# Fitting a minibinder to a DksA C4-type domain protein

The starting design is a 64-residue helical minibinder that lays its first and third helices against its target, a DksA C4-type domain-containing protein from Desulfovibrionaceae. All structures and binding effects here are computed, not measured.

Target: MSKKNLHATNFRKVLELFHDGRERDAESLLRIIQEDYLNMYEENKELRSQIKEVAEILDLAECMEFDGQKYWIDEDNEKTGPYCQVCYDRDGVLIRLQERAKHWECYSCQNLFVKMSTGNIIHKSRPKKESKPLLRLFS

Starting binder: MFRRIIRIMEILIRLAPRLSRPAAREVRRIIRRIESLIRRGGHIPEIYPLLRRVLDIVQSSSSQ

Folding the sequences together gives this model.
């Protein structure tokens, strides 16, 4: 139900109290209505701000491409990245990954990501594999 | 943890009481799906399209 209908009913009740000679009761009810209106106004303002925040986050996500491990941003036909999935999903921060010989590394969270192979060349994805960078160094 | 996604879900869930019963039911169904994906331990980019769907439902019900 609309709060407008509730407020209209309450204002009519104030007028009825006034007409009945109950001016202090009318004043008390009017103060309650005023406080409720201000509380609703503040809540509405906060919710609008939060919806805008969500919309902006999702608008960015629509420009993002996920390659199975990491994010890329495709905006105006310009693809940038890659960016750390963990930092973005967890904290909402786009951290550019640093390229190494066999991996991409996030200097913020220290996660490693396997390089994408071009075409059909098989470079095994790392996220679910048992092999770790240190194990490869020792093997 | 998925703090950013949880915050978005909390914001969108606060709006469910303002929706019609069919819209609120669909939103809750989508939220349960997202919670299941998170519980399985996945940071699955599939969550973002689901969140967009919820936002669309909320905005189309609220813009009158």
């Amino acid at each position: 139900m609309s709060k407008k209908n509730l407020h209209a009913t309450n204002f009519r009740k104030v007028l009825e109290l006034f007409h009945d000679g109950r001016e202090r009761d009318a004043e008390s009810l009017l103060r309650i209505i005023q406080e409720d209106y201000l509380n609703m106004y503040e809540e509405n303002k906060e919710l609008r701000s939060q919806i805008k925040e969500v919309a902006e986050i999702l608008d960015l996500a629509e420009c993002m491409e996920f390659d199975g491990q990491k994010y890329w941003i495709d905006e105006d036909n310009e693809k940038t990245g890659p960016y750390c999935q963990v930092c973005y999903d967890r904290d909402g921060v786009l951290i550019r990954l640093q390229e190494r010989a066999k991996h991409w590394e996030c200097y913020s969270c220290q996660n490693l990501f396997v390089k994408m192979s071009t075409g059909n060349i098989i470079h095994k994805s790392r996220p679910k594999k048992e092999s770790k960078p240190l194990l490869r160094l020792f093997s | 943890m998925f703090r950013r996604i949880i915050r978005i879900m909390e914001i969108l869930i606060r709006l469910a009481p303002r929706l019609s019963r069919p819209a609120a039911r669909e939103v809750r169904r989508i939220i349960r799906r997202i919670e299941s994906l998170i519980r399985r331990g996945g940071h699955i980019p599939e969550i973002y399209p689901l969140l967009r769907r919820v936002l669309d439902i909320v905005q189309s019900s609220s813009s009158q």

The binder's I8, I11, L15, Y48, L51 and L55 cover a largely hydrophobic stretch of target helix, from L47 to A61. Around them, binder R14 hydrogen-bonds to target Q50, binder R52 forms salt bridges with target D59 and E62, and binder P45 rests on target F66.

Each trial makes substitutions in the running best, initially this design.

## Trial 1: L15I/Y48H

L15I/Y48H is predicted to bind worse. Binder L15 packs against target L47 and I51, and binder Y48 against target L58 and A61. Isoleucine branches earlier and histidine is smaller and more polar, so either could loosen the fit, but the variant has no reliable pose to inspect.

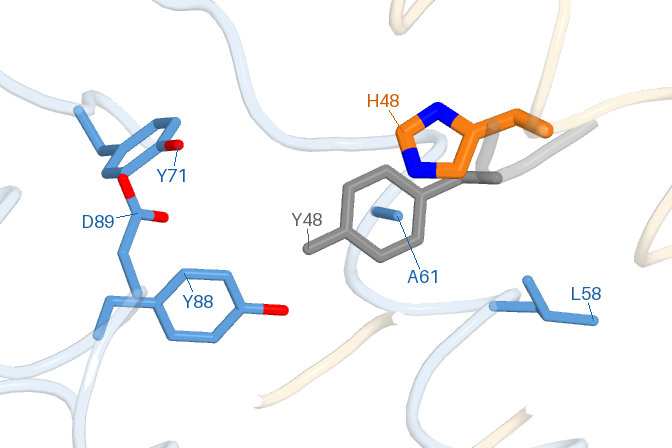
Y48H near target L58, A61 and Y88, with the old side chain gray, the new one orange and target residues blue. Here and below, any dashes link polar atoms that lie close in one sampled model; the text follows the consensus of the predictions, so the two can differ.

## Trial 2: R18K/L55S

With R18K/L55S, the modelled interaction gets much weaker, and the binder's placement becomes uncertain. Binder R18 only grazes target E43 and L47, while binder L55 sits against target I51, A55 and L58. Losing that nonpolar cover to a small serine is the likelier cause, though the pair doesn't isolate it.

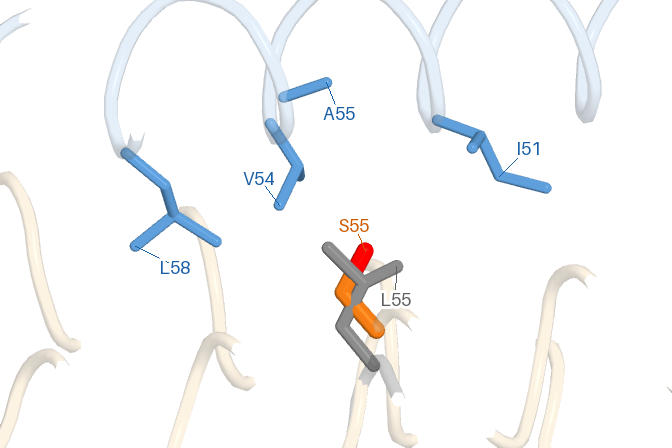
L55S beside target I51, V54, A55 and L58.

## Trial 3: L55E

L55E alone is computed to be strongly unfavorable. No dependable pose emerges, plausibly because a carboxylate would have to shed water against target I51, A55 and L58, which offer no compensating charge.

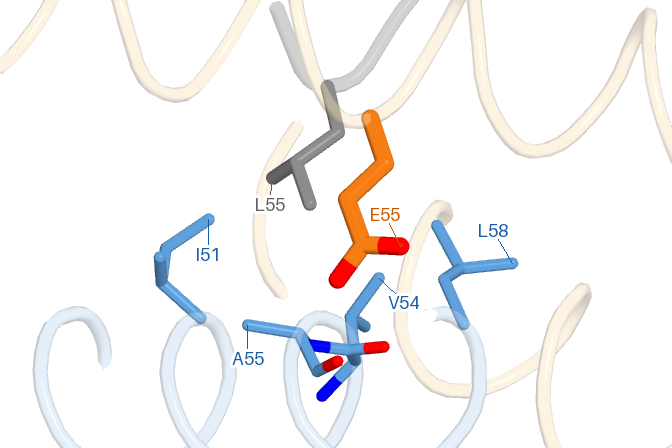
L55E overlaid on the earlier pose, with target I51, A55 and L58.

## Trial 4: L55M

L55M is less likely to bind, by the model, though the drop is milder than with glutamate. The pose is again unresolved. Methionine stays hydrophobic, but its flexible chain may fill this patch less snugly than leucine.

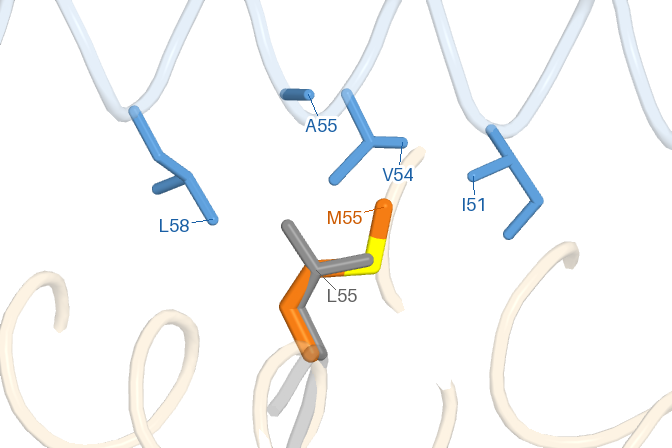
L55M superimposed on the earlier pose, facing target I51, A55 and L58.

## Trial 5: L15K/Y48R

The pair L15K/Y48R is predicted to bind far worse and yields no trustworthy pose. Both substitutions put charge where the binder covers nonpolar target residues: L47 and I51 for the first, L58 and A61 for the second. Either could be responsible.

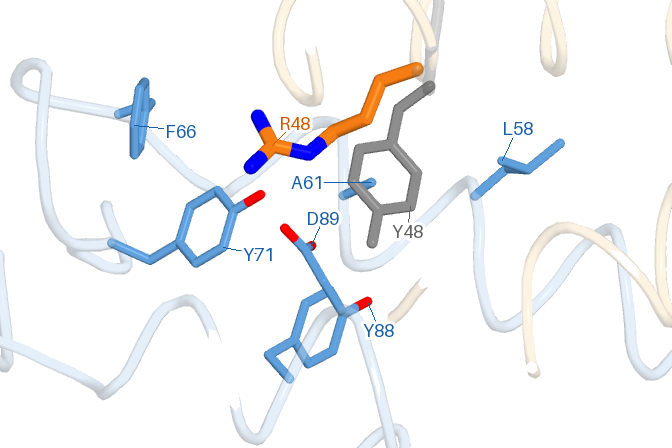
Y48R laid onto the earlier pose, near target L58, A61 and Y88.

## Trial 6: R14L/R18E

R14L/R18E weakens the modelled interaction, leaving the binding geometry unclear. Leucine cannot make binder R14's hydrogen bond to target Q50, and glutamate at binder position 18 brings negative charge near target E43. Both may cost something.

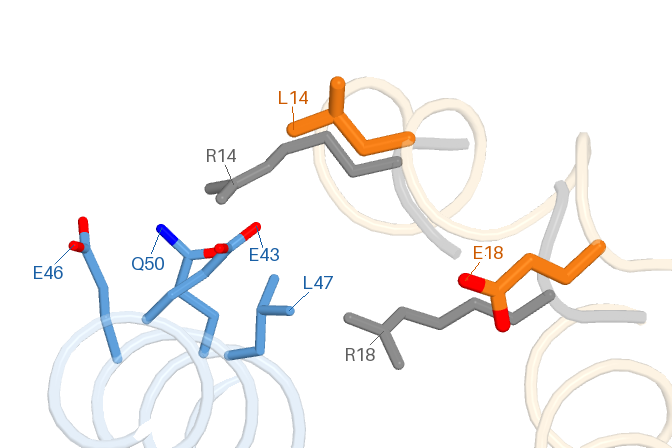
R14L and R18E alongside target E43, E46, L47 and Q50.

## Trial 7: L55I

L55I is far less likely to bind, by the model, and finds no convincing pose. Isoleucine matches leucine in size and greasiness but branches next to the backbone. Together with the other substitutions here, this suggests that the surface of target I51, A55 and L58 selects for shape as well as hydrophobicity.

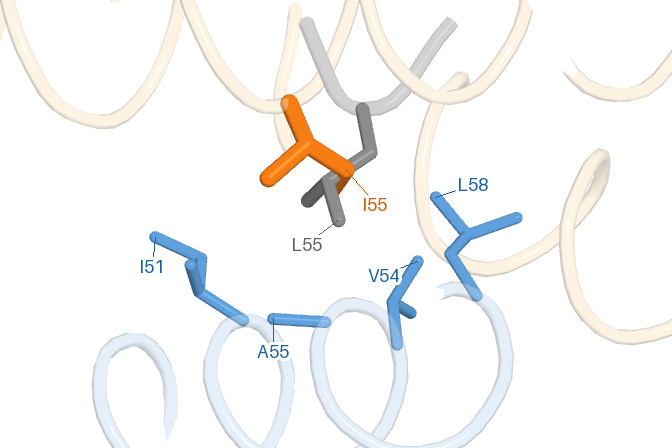
L55I against target I51, V54, A55 and L58.

## Trial 8: L12K

For L12K, the computed effect is strongly unfavorable. Binder L12 only brushes target I51 and V54, so lost contact hardly explains it, and the variant cannot be placed reliably. Lysine may bring charge too near the hydrophobic interface or disturb the binder's own core.

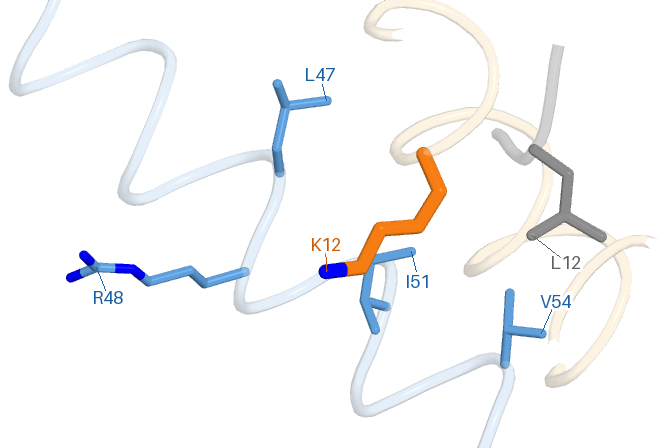
L12K overlaid on the earlier pose, near target L47, R48, I51 and V54.

## Trial 9: H43Y/P49A

H43Y/P49A is predicted to bind better and becomes the running best. Neither original residue holds a steady contact with the target. Now the pose shifts and binder Y43 packs against target H123, while binder A49 still makes no lasting contact. The larger ring may extend the interface, and replacing proline may steady the third helix; their contributions can't be separated.

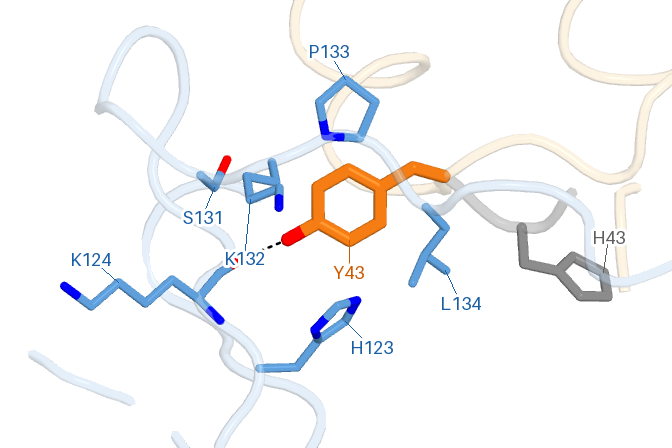
H43Y near target H123 and K124, with the earlier binder laid onto the variant's pose.

## Trial 10: A49L/Q59F

Adding A49L/Q59F makes the modelled interaction much weaker, with no clear pose. Binder A49 has no regular target partner, whereas binder Q59 lies against target I51. A rigid phenyl ring might crowd that spot, but the leucine could also be at fault.

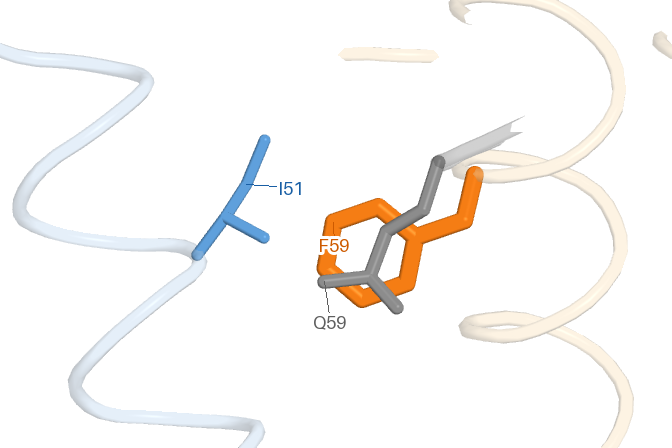
Q59F next to target I51.

## Trial 11: I11L/R40N

I11L/R40N is computed to be unfavorable. Binder I11 touches target Q50 and V54; in the shifted pose, leucine keeps Q50 but loses V54. That missing hydrophobic contact may matter, although R40N, which has no steady target contact before or after, could act indirectly.

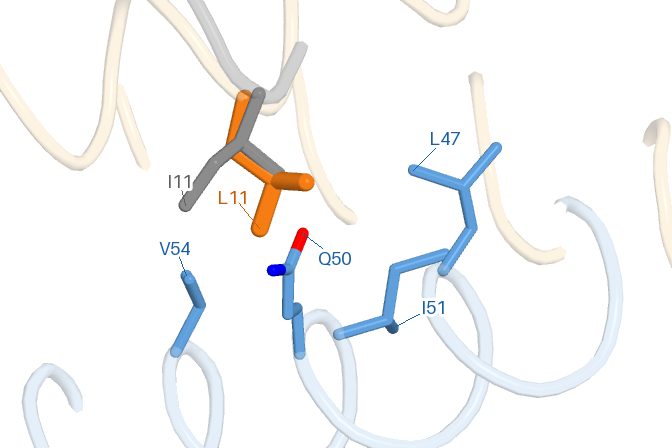
I11L among target L47, Q50, I51 and V54.

## Trial 12: R52K

R52K is predicted to bind worse. Binder R52 packs on target L58 and pairs with target D59 and E62, but lysine keeps only the E62 salt bridge as the pose moves. Arginine's longer reach and broad charged tip probably let it span the acidic pair.

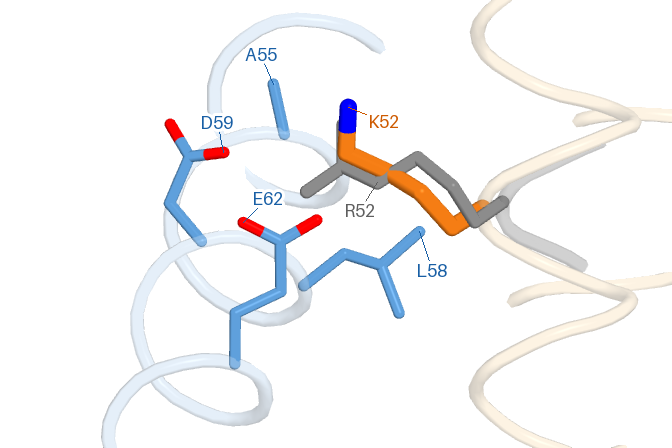
R52K with target L58, D59 and E62.

## Trial 13: R3I

R3I leaves predicted binding about the same and is not kept. Binder R3 lies against target R90 and hydrogen-bonds to its backbone, whereas isoleucine only skims target D89 and R90. The pose adjusts and binder R4 gains a hydrogen bond to target Y88, perhaps offsetting the loss.

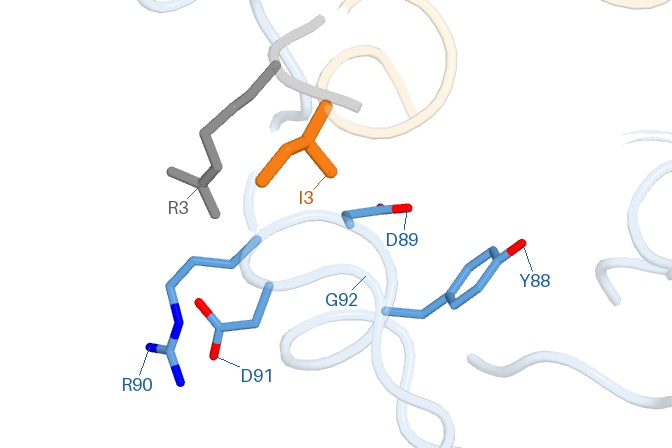
R3I beside target Y88, D89 and R90.

## Trial 14: Y48F

Y48F is computed to be roughly neutral, so tyrosine stays. Phenylalanine keeps the packing on target L58 and A61, suggesting that the hydroxyl is dispensable here. As the pose shifts, binder M1 picks up target Y71 and D89, binder I8 reaches target L58, and binder R4 leaves target I57.

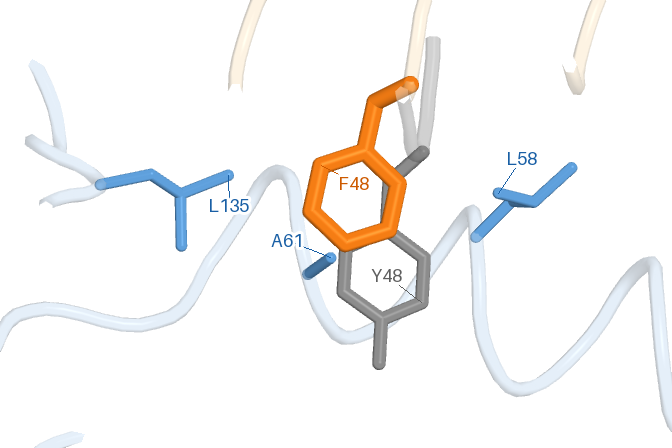
Y48F facing target L58 and A61.

## Trial 15: P45L

P45L is predicted to bind far better and becomes the running best. Binder P45 has had no steady target contact since the pose moved in trial 9. Leucine nestles among target A61, M64, E65, Y71, H123 and S125, apparently filling a pocket that proline's compact ring cannot.

The binder also resettles. Its I44 and the backbone of its M1 engage target D89, and its Y48 reaches target I57. Meanwhile, binder R3 and R4 stop packing on target R90 and Y88 respectively, and binder R18 loses a salt bridge to target E43.

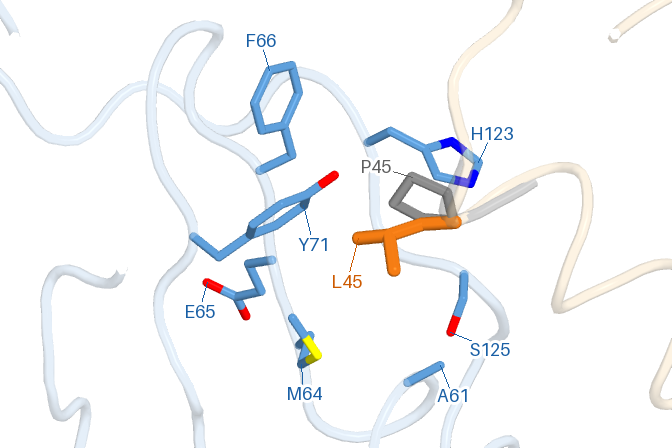
P45L among target A61, M64, Y71 and H123, with the earlier binder laid onto the variant's pose.

## Trial 16: I11T/L15A

With I11T/L15A, the modelled interaction is essentially unchanged, and the pair is not carried forward. Threonine, branched like isoleucine, keeps target Q50 and V54 and adds I51. Alanine retains target I51 but loses L47, and binder M1's backbone hydrogen bond to target D89 disappears. This end of the interface seems to tolerate smaller side chains, at least in this design.

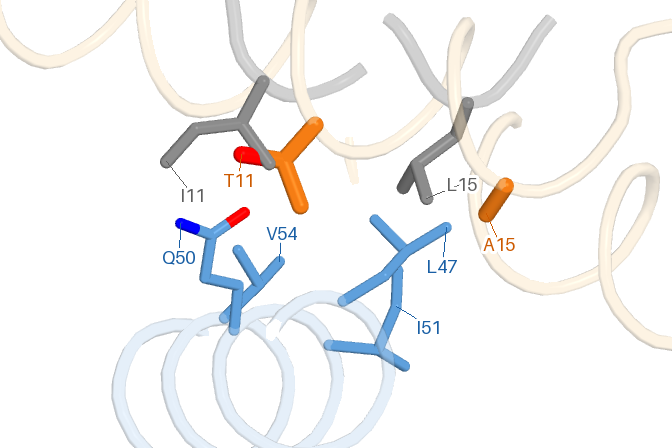
I11T and L15A opposite target L47, Q50, I51 and V54.

## What this target wants from a binder

The best design overall is H43Y/P45L/P49A, which has a confidently modelled interface and is predicted to bind far better than the start.

Final binder: MFRRIIRIMEILIRLAPRLSRPAAREVRRIIRRIESLIRRGGYILEIYALLRRVLDIVQSSSSQ

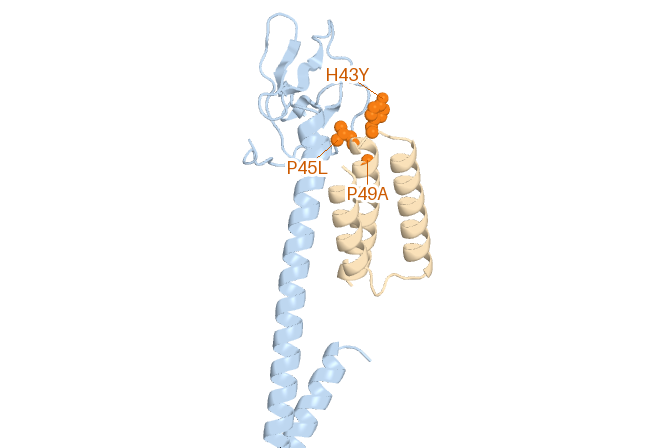
The final complex, with the target pale blue, the binder pale orange and the substituted side chains as orange spheres.

The predictions favor nonpolar cover along the target's L47 to A61 helix. Binder position 55 wants leucine specifically, and position 48 accepts tyrosine or phenylalanine. Binder I8, I11 and L15 continue the strip, with threonine at 11 and alanine at 15 tolerated together.

Beyond that helix, the model favors leucine at binder position 45, in the pocket by target M64 and Y71. It also favors the pair Y43 and A49, with the tyrosine finally resting on target F66 and I122.

Charge sits best at the rim. Arginine is preferred to lysine at binder position 52, facing target D59 and E62. In the final model, binder R7, R14 and D56 also pair with target E53, E46 and R126, respectively.

The predictions argue against charge at binder positions 12 and 55 and, less certainly because they changed together, at 15 and 48. They also warn against assuming that swaps as mild as L55I or R52K come free.